Side-chain swaps in a minibinder for a bacterial SleB domain protein

The target is a bacterial cell wall hydrolase SleB domain-containing protein.

Target sequence: MRYIMKTAILAAMILTATTAFASSASTFQNPQLEELYTEENRPELYCLAQNIYFEAKSEPLAGQYAVADVVLNRVNDTRYPNSICEVVREGPIKESWKTRQHADLAPKERIYHPIKNRCQFSWYCDGKADTIRDNDAWRLAQIIAYKILHTDKMRGITEGATHYHADYVSPKWASKIQLVGSISTHIFYRWP

Starting minibinder: MEKNLEQRAEILVALDDYFLKTTGKDGTSKEIKEYFKENFKDISKYFPKKDVEDLFKYFFKSLE

The two are predicted to dock like this:
């Protein structure tokens, strides 16, 4: 009986896949997901993948989706920047001495840098080169970023969390906002 | 409380994998939601009923 039910399901999926056109489009999107995208051609995908990689590359799949979900929850919250790249790069900034010493520059001509170790996501301003050394982890981060952003896969996995920390850290803000729960080594919270 | 979130998150990942293996498609959240609704009895054999019901309450509701 289970074989017969599986065969009927596979036959229905084969009939859906004789809209093989849709399967081919899906496969085409999947090969595109396997291709590395750049900050230049897909800046929001790149920024999200970068954050997943540095924040969660050693976490299980659910934990990597959870970190991505937090970024997108912030993007949808008016208290945060409304773009992924701004959210993952958020922190206090300081005008570069290169433009600061020129009083006559237009505001758009002035250059700003993040203040070291003050960013929301520490990898962005920890003073280290943000070198991607694990190609398998990077590919997975890019796949996760694409799927959550463009197909809503796993959106809501953190149930609206806006904050998290590693389980060996005790940040002062944690006692002030709503605990949601943990996934692997990360503890998630919602700022109401 | 913390245990409940991790368990629901792992169930979501397992459902995505189950959808792929049974249908041959890399499903969207909507497609997985509908598949899950239609196959609730079979899926509930592998996961506690309360956790599956909580997924509908907390996760799949947001996909309206």
């Amino acid at each position: 009986m289970r074989y017969i039910m599986k065969t009927a399901i596979l036959a229905a999926m084969i009939l859906t896949a004789t809209t093989a056109f849709a399967s081919s489009a899906s496969t085409f999107q999947n090969p595109q997901l396997e291709e590395l995208y750049t900050e230049e051609n897909r800046p929001e995908l790149y920024c999200l993948a970068q954050n997943i990689y540095f924040e969660a590359k050693s976490e299980p799949l659910a934990g990597q989706y959870a970190v991505a979900d937090v970024v997108l929850n912030r993007v949808n919250d008016t208290r945060y920047p409304n773009s992924i790249c701004e959210v993952v790069r958020e922190g206090p900034i300081k005008e570069s001495w290169k433009t600061r010493q020129h009083a006559d520059l237009a505001p758009k001509e002035r250059i700003y840098h993040p203040i070291k170790n003050r960013c929301q996501f520490s990898w962005y301003c920890d003073g280290k080169a943000d070198t991607i050394r694990d190609n398998d982890a990077w590919r997975l981060a890019q796949i996760i970023a694409y799927k959550i952003l463009h197909t809503d896969k796993m959106r809501g996995i953190t149930e609206g969390a806006t904050h998290y920390h590693a389980d060996y850290v005790s940040p002062k803000w944690a006692s002030k906002i709503q605990l949601v729960g943990s996934i692997s080594t990360h503890i998630f919270y919602r700022w109401p | 409380m913390e245990k409940n979130l991790e368990q629901r998150a792992e169930i979501l990942v397992a459902l995505d994998d189950y959808f792929l293996k049974t249908t041959g498609k890399d499903g969207t959240s909507k497609e997985i939601k509908e598949y899950f609704k239609e196959n609730f009895k079979d899926i509930s054999k592998y996961f506690p009923k309360k956790d599956v019901e909580d997924l509908f309450k907390y996760f799949f509701k947001s996909l309206e």

All structures and binding outcomes here are computer predictions, not measurements.

Q: What does T28Q+S29K do to the starting binder?

A: It ranks far lower. The binder's loop residue Thr28 rests on the target's Thr151, while Ser29, in helix 2, hydrogen-bonds to the target backbone from Thr151 to Lys153. With both lengthened, no reliable pose emerges, and either swap could be responsible.

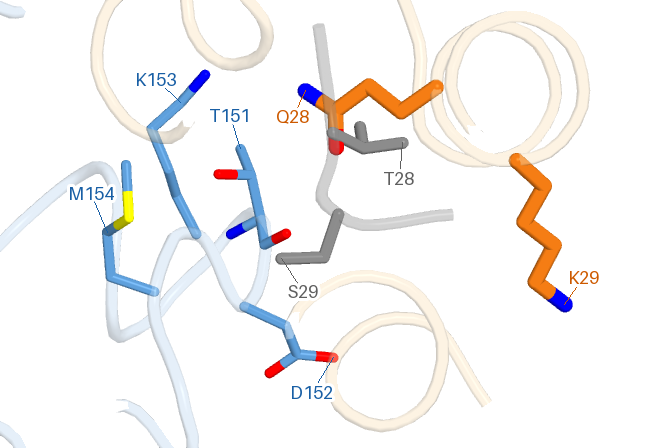
T28Q+S29K overlaid on the earlier pose near target Thr151 to Met154, with old side chains gray, new ones orange and target residues blue. Each close-up shows one of several predicted models, with close polar atoms joined by dashes; the text goes by what most predictions agree on, which may be fewer bonds.

Q: How about L5E+A9N, in helix 1?

A: Predicted affinity falls sharply. The binder's Leu5 nestles among target residues including Val180, Ile183 and Phe188, and Ala9 meets Ile157 and Ile183. The variant has no dependable pose, probably because polar groups suit this greasy patch poorly.

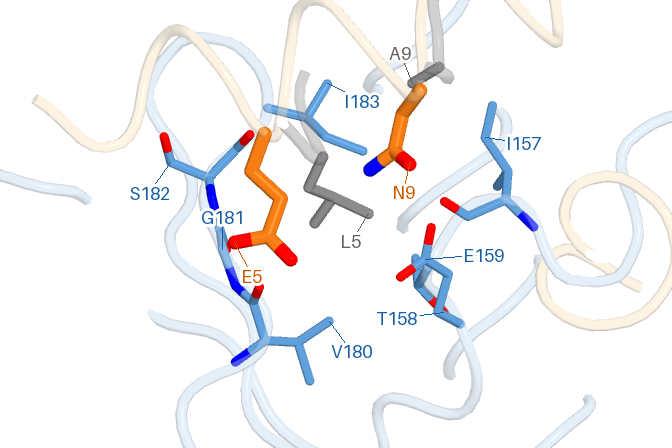
L5E+A9N overlaid on the earlier pose near target Ile157, Val180 and Ile183.

Q: What happens with E6G+I32Q?

A: It ranks higher and becomes the best design so far. In helix 1, Gly6 keeps the backbone hydrogen bond to the target's Ser182 but gives up glutamate's contacts with Ile183 and Ser184. Position 32, in helix 2, only grazes the target's Lys153 either way. The binder shifts, bringing its Leu12 against Met154 and its Val13 against Leu61. That resettling may explain the gain, though neither swap is tested alone.

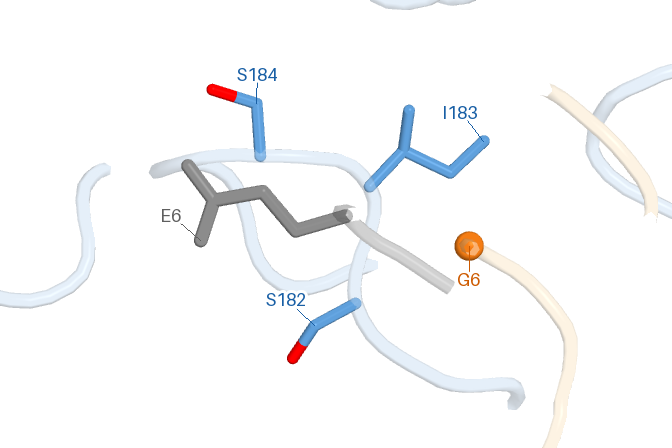
E6G beside target Ser182, Ile183 and Ser184.

Q: And adding E10V+S29K?

A: This is a better predicted binder, and both swaps carry forward. In helix 1, Glu10 hardly reached the target, whereas Val10 makes a hydrophobic contact with the target's Leu10. The binder's Lys29 keeps the backbone bond to Thr151, adds packing and a hydrogen bond at Asp152, and reaches Arg155's backbone. Either swap could help, and lysine's fit here casts suspicion on T28Q in round 1.

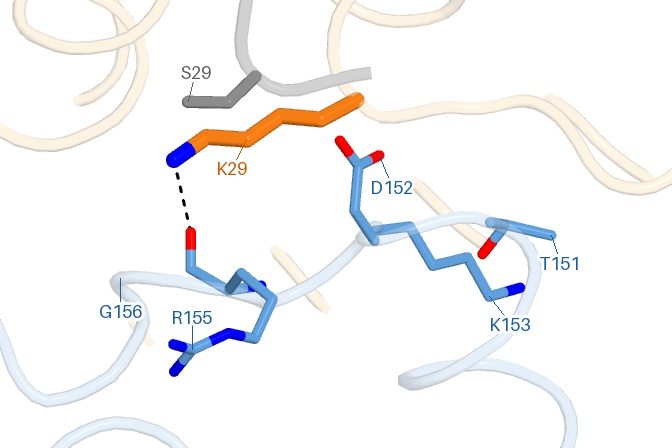
S29K beside target Thr151, Asp152 and Arg155.

Q: Where does K25Y+T28Q land?

A: Below the best design so far. The binder's loop position 25 has no lasting target contact with either side chain. Gln28 still touches Thr151 and adds a hydrogen bond to Asp152's backbone, but the pose moves and the binder's Lys29 loses its bond to Thr151, perhaps a poor trade.

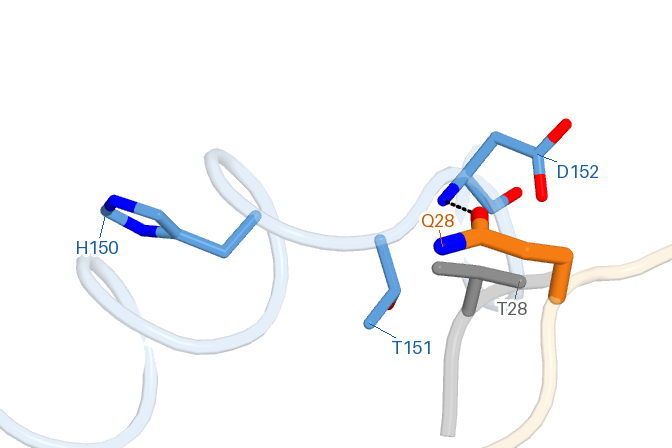
T28Q beside target His150, Thr151 and Asp152.

Q: What comes of K21E+F47M?

A: A much poorer predicted binder. Lys21, in helix 1, skimmed the target's Thr16, and glutamate makes no steady contact. The binder's loop residue Phe47 lay against Met13, while methionine meets Leu15 instead. As the pose shifts, the binder's Phe59 leaves Met154 and Arg155. The aromatic ring at 47 may help seat the binder.

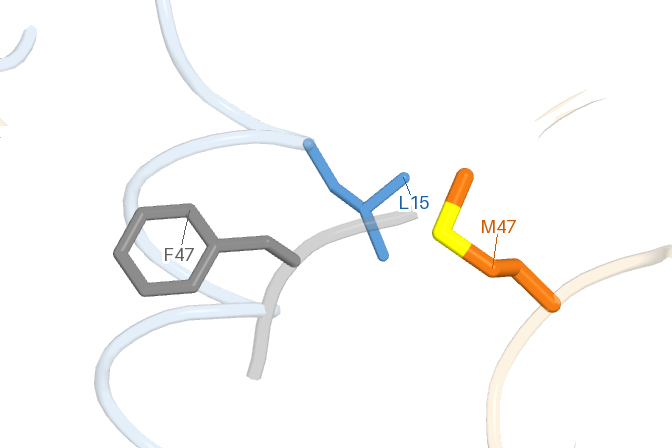
F47M near target Leu15, with the old binder overlaid on the new pose.

Q: What about T28Q+Y58R?

A: The ranking drops a long way. The binder's Tyr58, in helix 3, only brushes the target's Glu159. Arginine could in principle pair with that acid, but with Thr28 also replaced, no trustworthy pose appears.

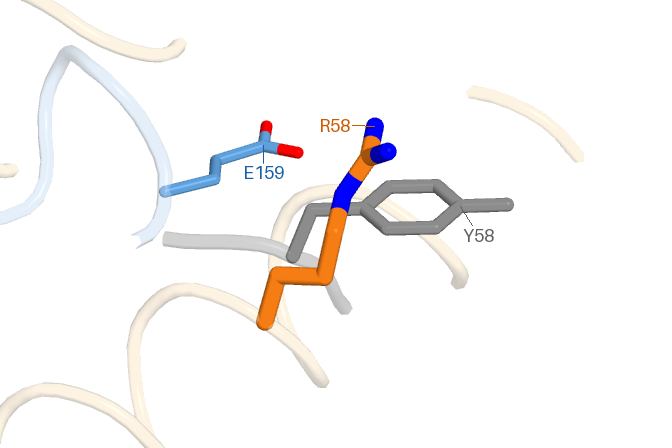
Y58R overlaid on the earlier pose near target Glu159.

Q: How does T28Q+E64D fare?

A: It ranks far worse, and its placement is uncertain. Glu64, at the binder's tip, has no stable target contact and aspartate keeps its charge, so disturbing Thr28's fit against the target's Thr151 seems the likelier cause.

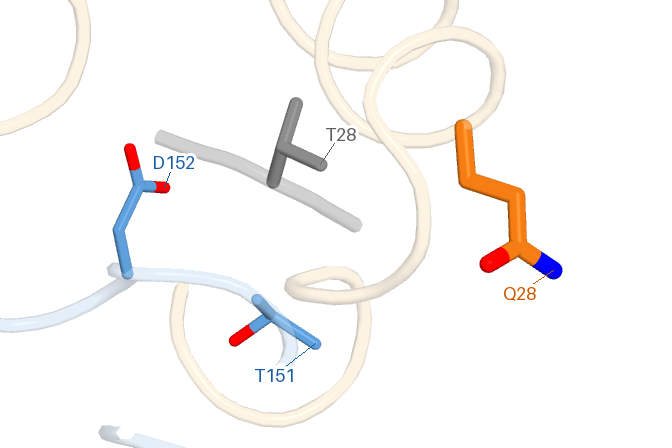
T28Q overlaid on the earlier pose near target Thr151 and Asp152.

Q: What is the effect of E2D+T28Q?

A: Predicted affinity falls steeply. Near the binder's N-terminus, Glu2 had no steady contact. Asp2 gains a backbone bond to the target's Val180 but sits near Glu159, where like charges may repel. The binder shifts, its Gln28 off Thr151 and its Leu5 off Phe188.

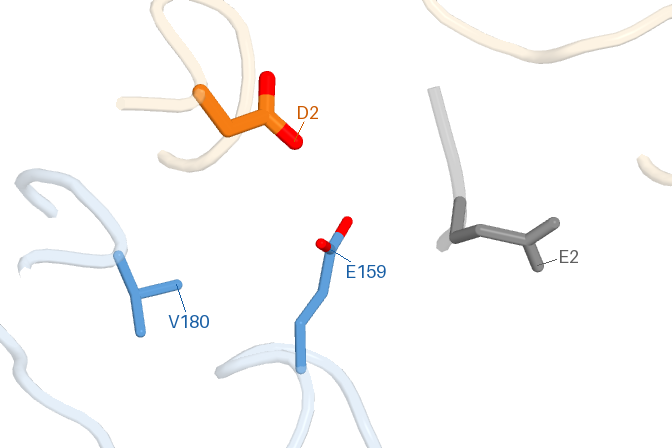
E2D near target Glu159 and Val180, with the old binder overlaid on the new pose.

Q: And T28Q+V52L?

A: This pair ranks much lower, with no convincing pose. Val52, in helix 3, makes no regular target contact. Leucine might upset the binder's own packing, but T28Q is the recurring suspect.

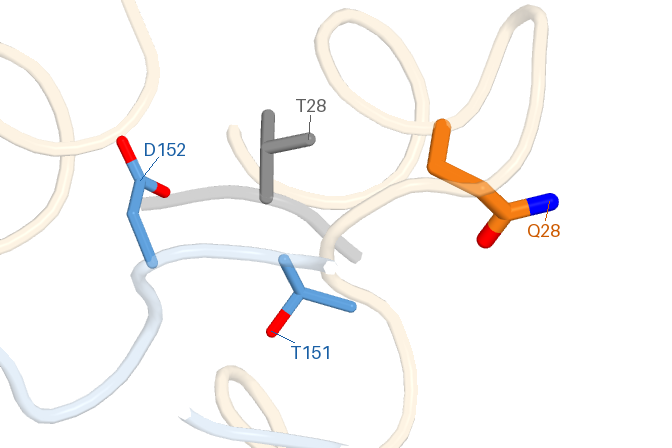
T28Q overlaid on the earlier pose beside target Thr151 and Asp152.

Q: What does F40Y+F59H do?

A: It makes a poorer predicted binder. Position 40, in helix 2, stays out of steady contact. Phe59, in helix 3, lies along the target loop from Met154 to Ile157. The smaller, more polar histidine trades that packing for a hydrogen bond to Lys153's backbone, and the pose shifts. The bond apparently cannot make up for the lost packing.

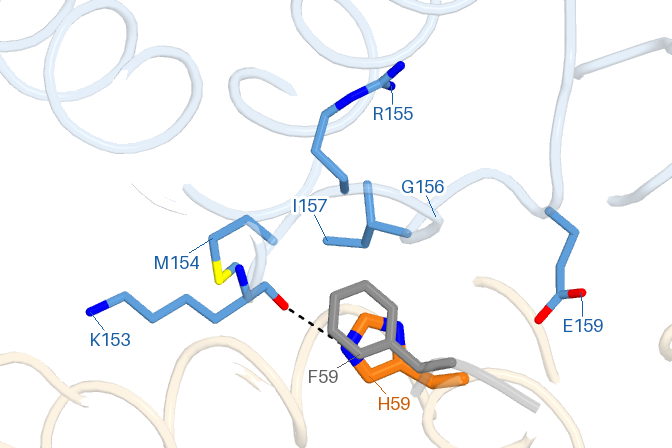
F59H beside the target loop from Lys153 to Ile157.

Q: How does I11L+T28Q compare?

A: It ranks far below the best design so far, and cannot be placed with confidence. Ile11, in helix 1, has no persistent target contact and leucine is a mild replacement, which again points toward position 28.

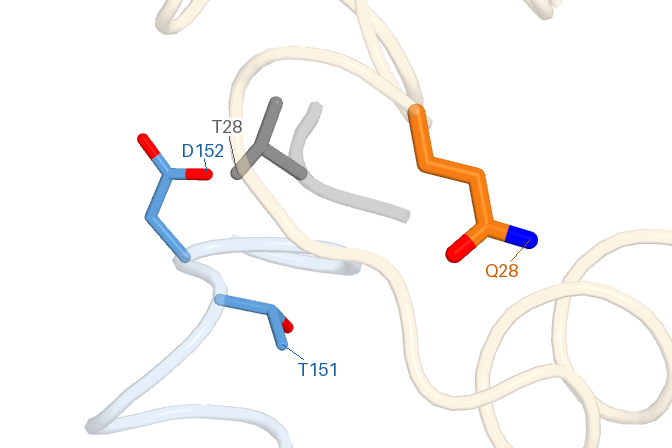
T28Q overlaid on the earlier pose next to target Thr151 and Asp152.

Q: What if the swaps are T28Q+F59H?

A: Predicted affinity plunges. Both replaced binder residues pressed against the target, Thr28 on Thr151 and Phe59 on the nearby loop. Without a credible pose, their effects cannot be separated.

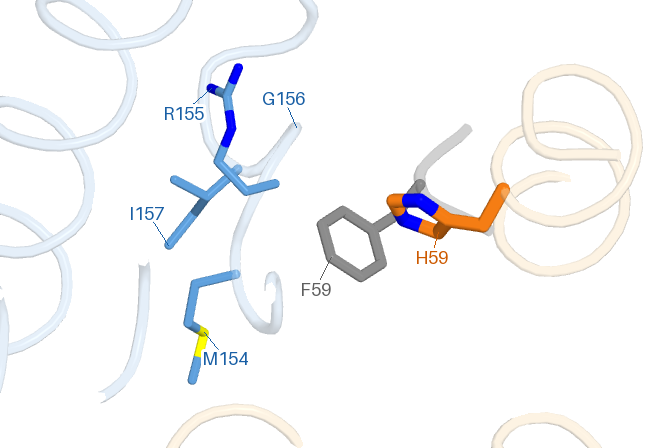
F59H overlaid on the earlier pose near target Met154 to Ile157.

Q: And K25Y+F59H?

A: The design ranks lower. The binder's Tyr25 finds no steady partner, and His59 again exchanges loop packing for a bond to the target's Lys153 backbone. As in round 11, the binder's Val13 loses Met154 and its Lys29 loses the bond to Thr151, suggesting that Phe59 supports other contacts too.

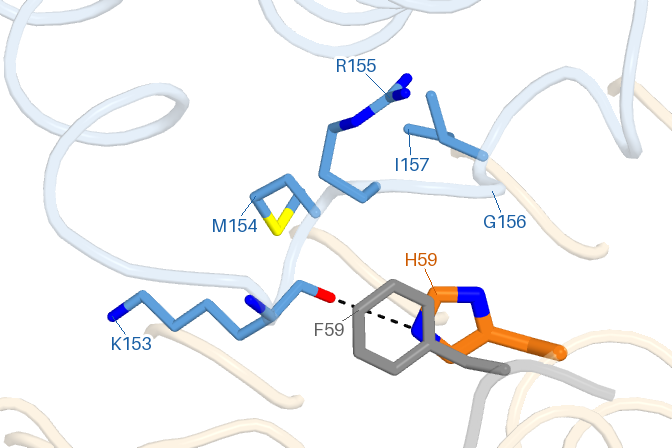
F59H alongside target Lys153 to Ile157.

Q: What follows from L12I+D17F, in helix 1?

A: A far worse ranking. The binder's Leu12 touched the target's Met154 and Ile157, but isoleucine keeps only Ile157. Asp17 sat against Thr16, whereas bulky Phe17 meets Met13 and Thr27. The binder moves and its Leu5 loses Val180 and Phe188, so the new hydrophobic contacts may come at the expense of established ones.

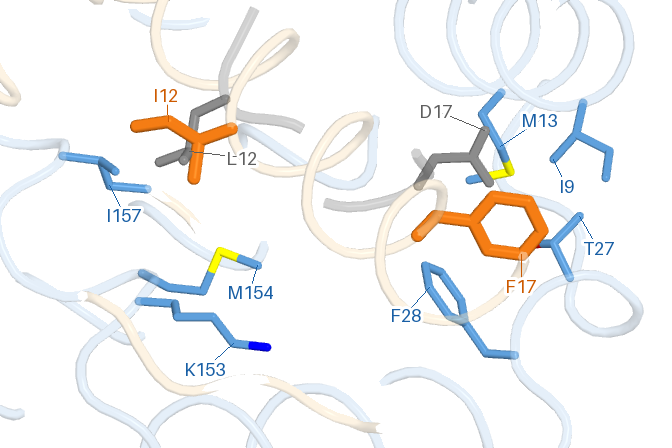
L12I+D17F with target Met13, Thr27, Met154 and Ile157.

Q: How does L12M+D26E turn out?

A: Predicted affinity is essentially unchanged, and neither swap is kept. The binder's Met12 holds the target's Met154 but not Ile157. In the binder's loop, Glu26 preserves aspartate's salt bridges to Lys147 and Lys153, suggesting that charge matters more than length there.

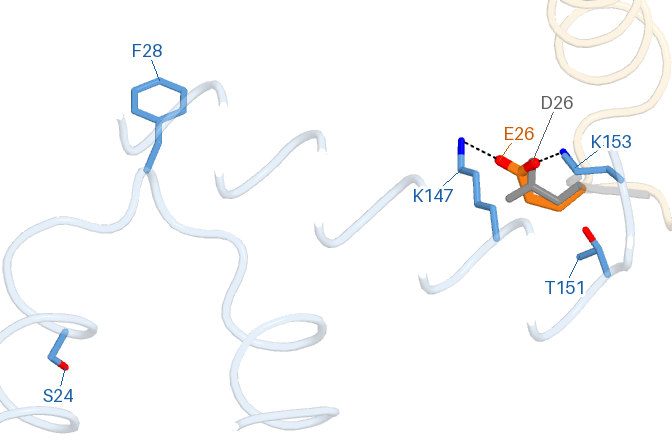
D26E beside target Lys147 and Lys153.

The best design overall comes from round 4. It carries E6G+E10V+S29K+I32Q, has a confidently modelled interface, and ranks far above the start.

Final sequence: MEKNLGQRAVILVALDDYFLKTTGKDGTKKEQKEYFKENFKDISKYFPKKDVEDLFKYFFKSLE

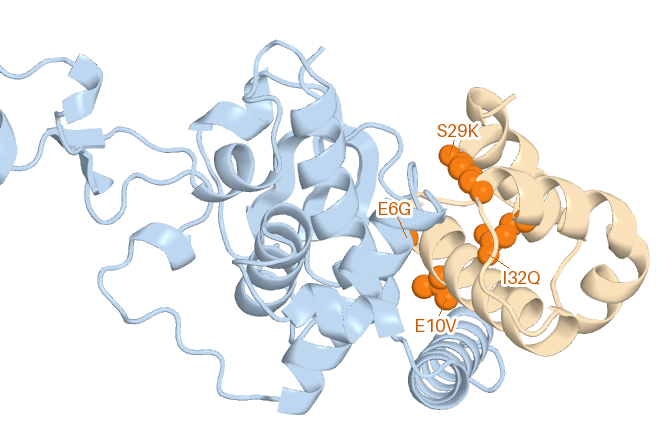
The final complex, with the target pale blue, the binder pale orange and side chains that differ from the start as orange spheres.

The predictions favor a nonpolar face on the binder's helix 1: Leu5 and small Ala9 against the target's patch around Ile183, Leu12 on Met154 and Ile157, and Val13 on Leu61, Ala62 and Met154. Glycine at 6 and valine at 10 fit well, although each arrived with a second swap. Phenylalanines at 47 and 59 are favored for covering the target's Met13 and its Met154 to Ile157 loop.

On the polar side, the favored design pairs binder Arg8 with target Glu159, and binder Asp16 and an acid at 26 with target Lys153, the latter also reaching Lys147. Compact Thr28 sits on the target's Thr151, with Lys29 bonding to the backbone nearby.

The predictions argue against glutamine at 28 and histidine at 59, which ranked lower in every pairing tried. On the evidence of one paired round each, they also discourage polar residues at 5 and 9, K21E+F47M and L12I+D17F.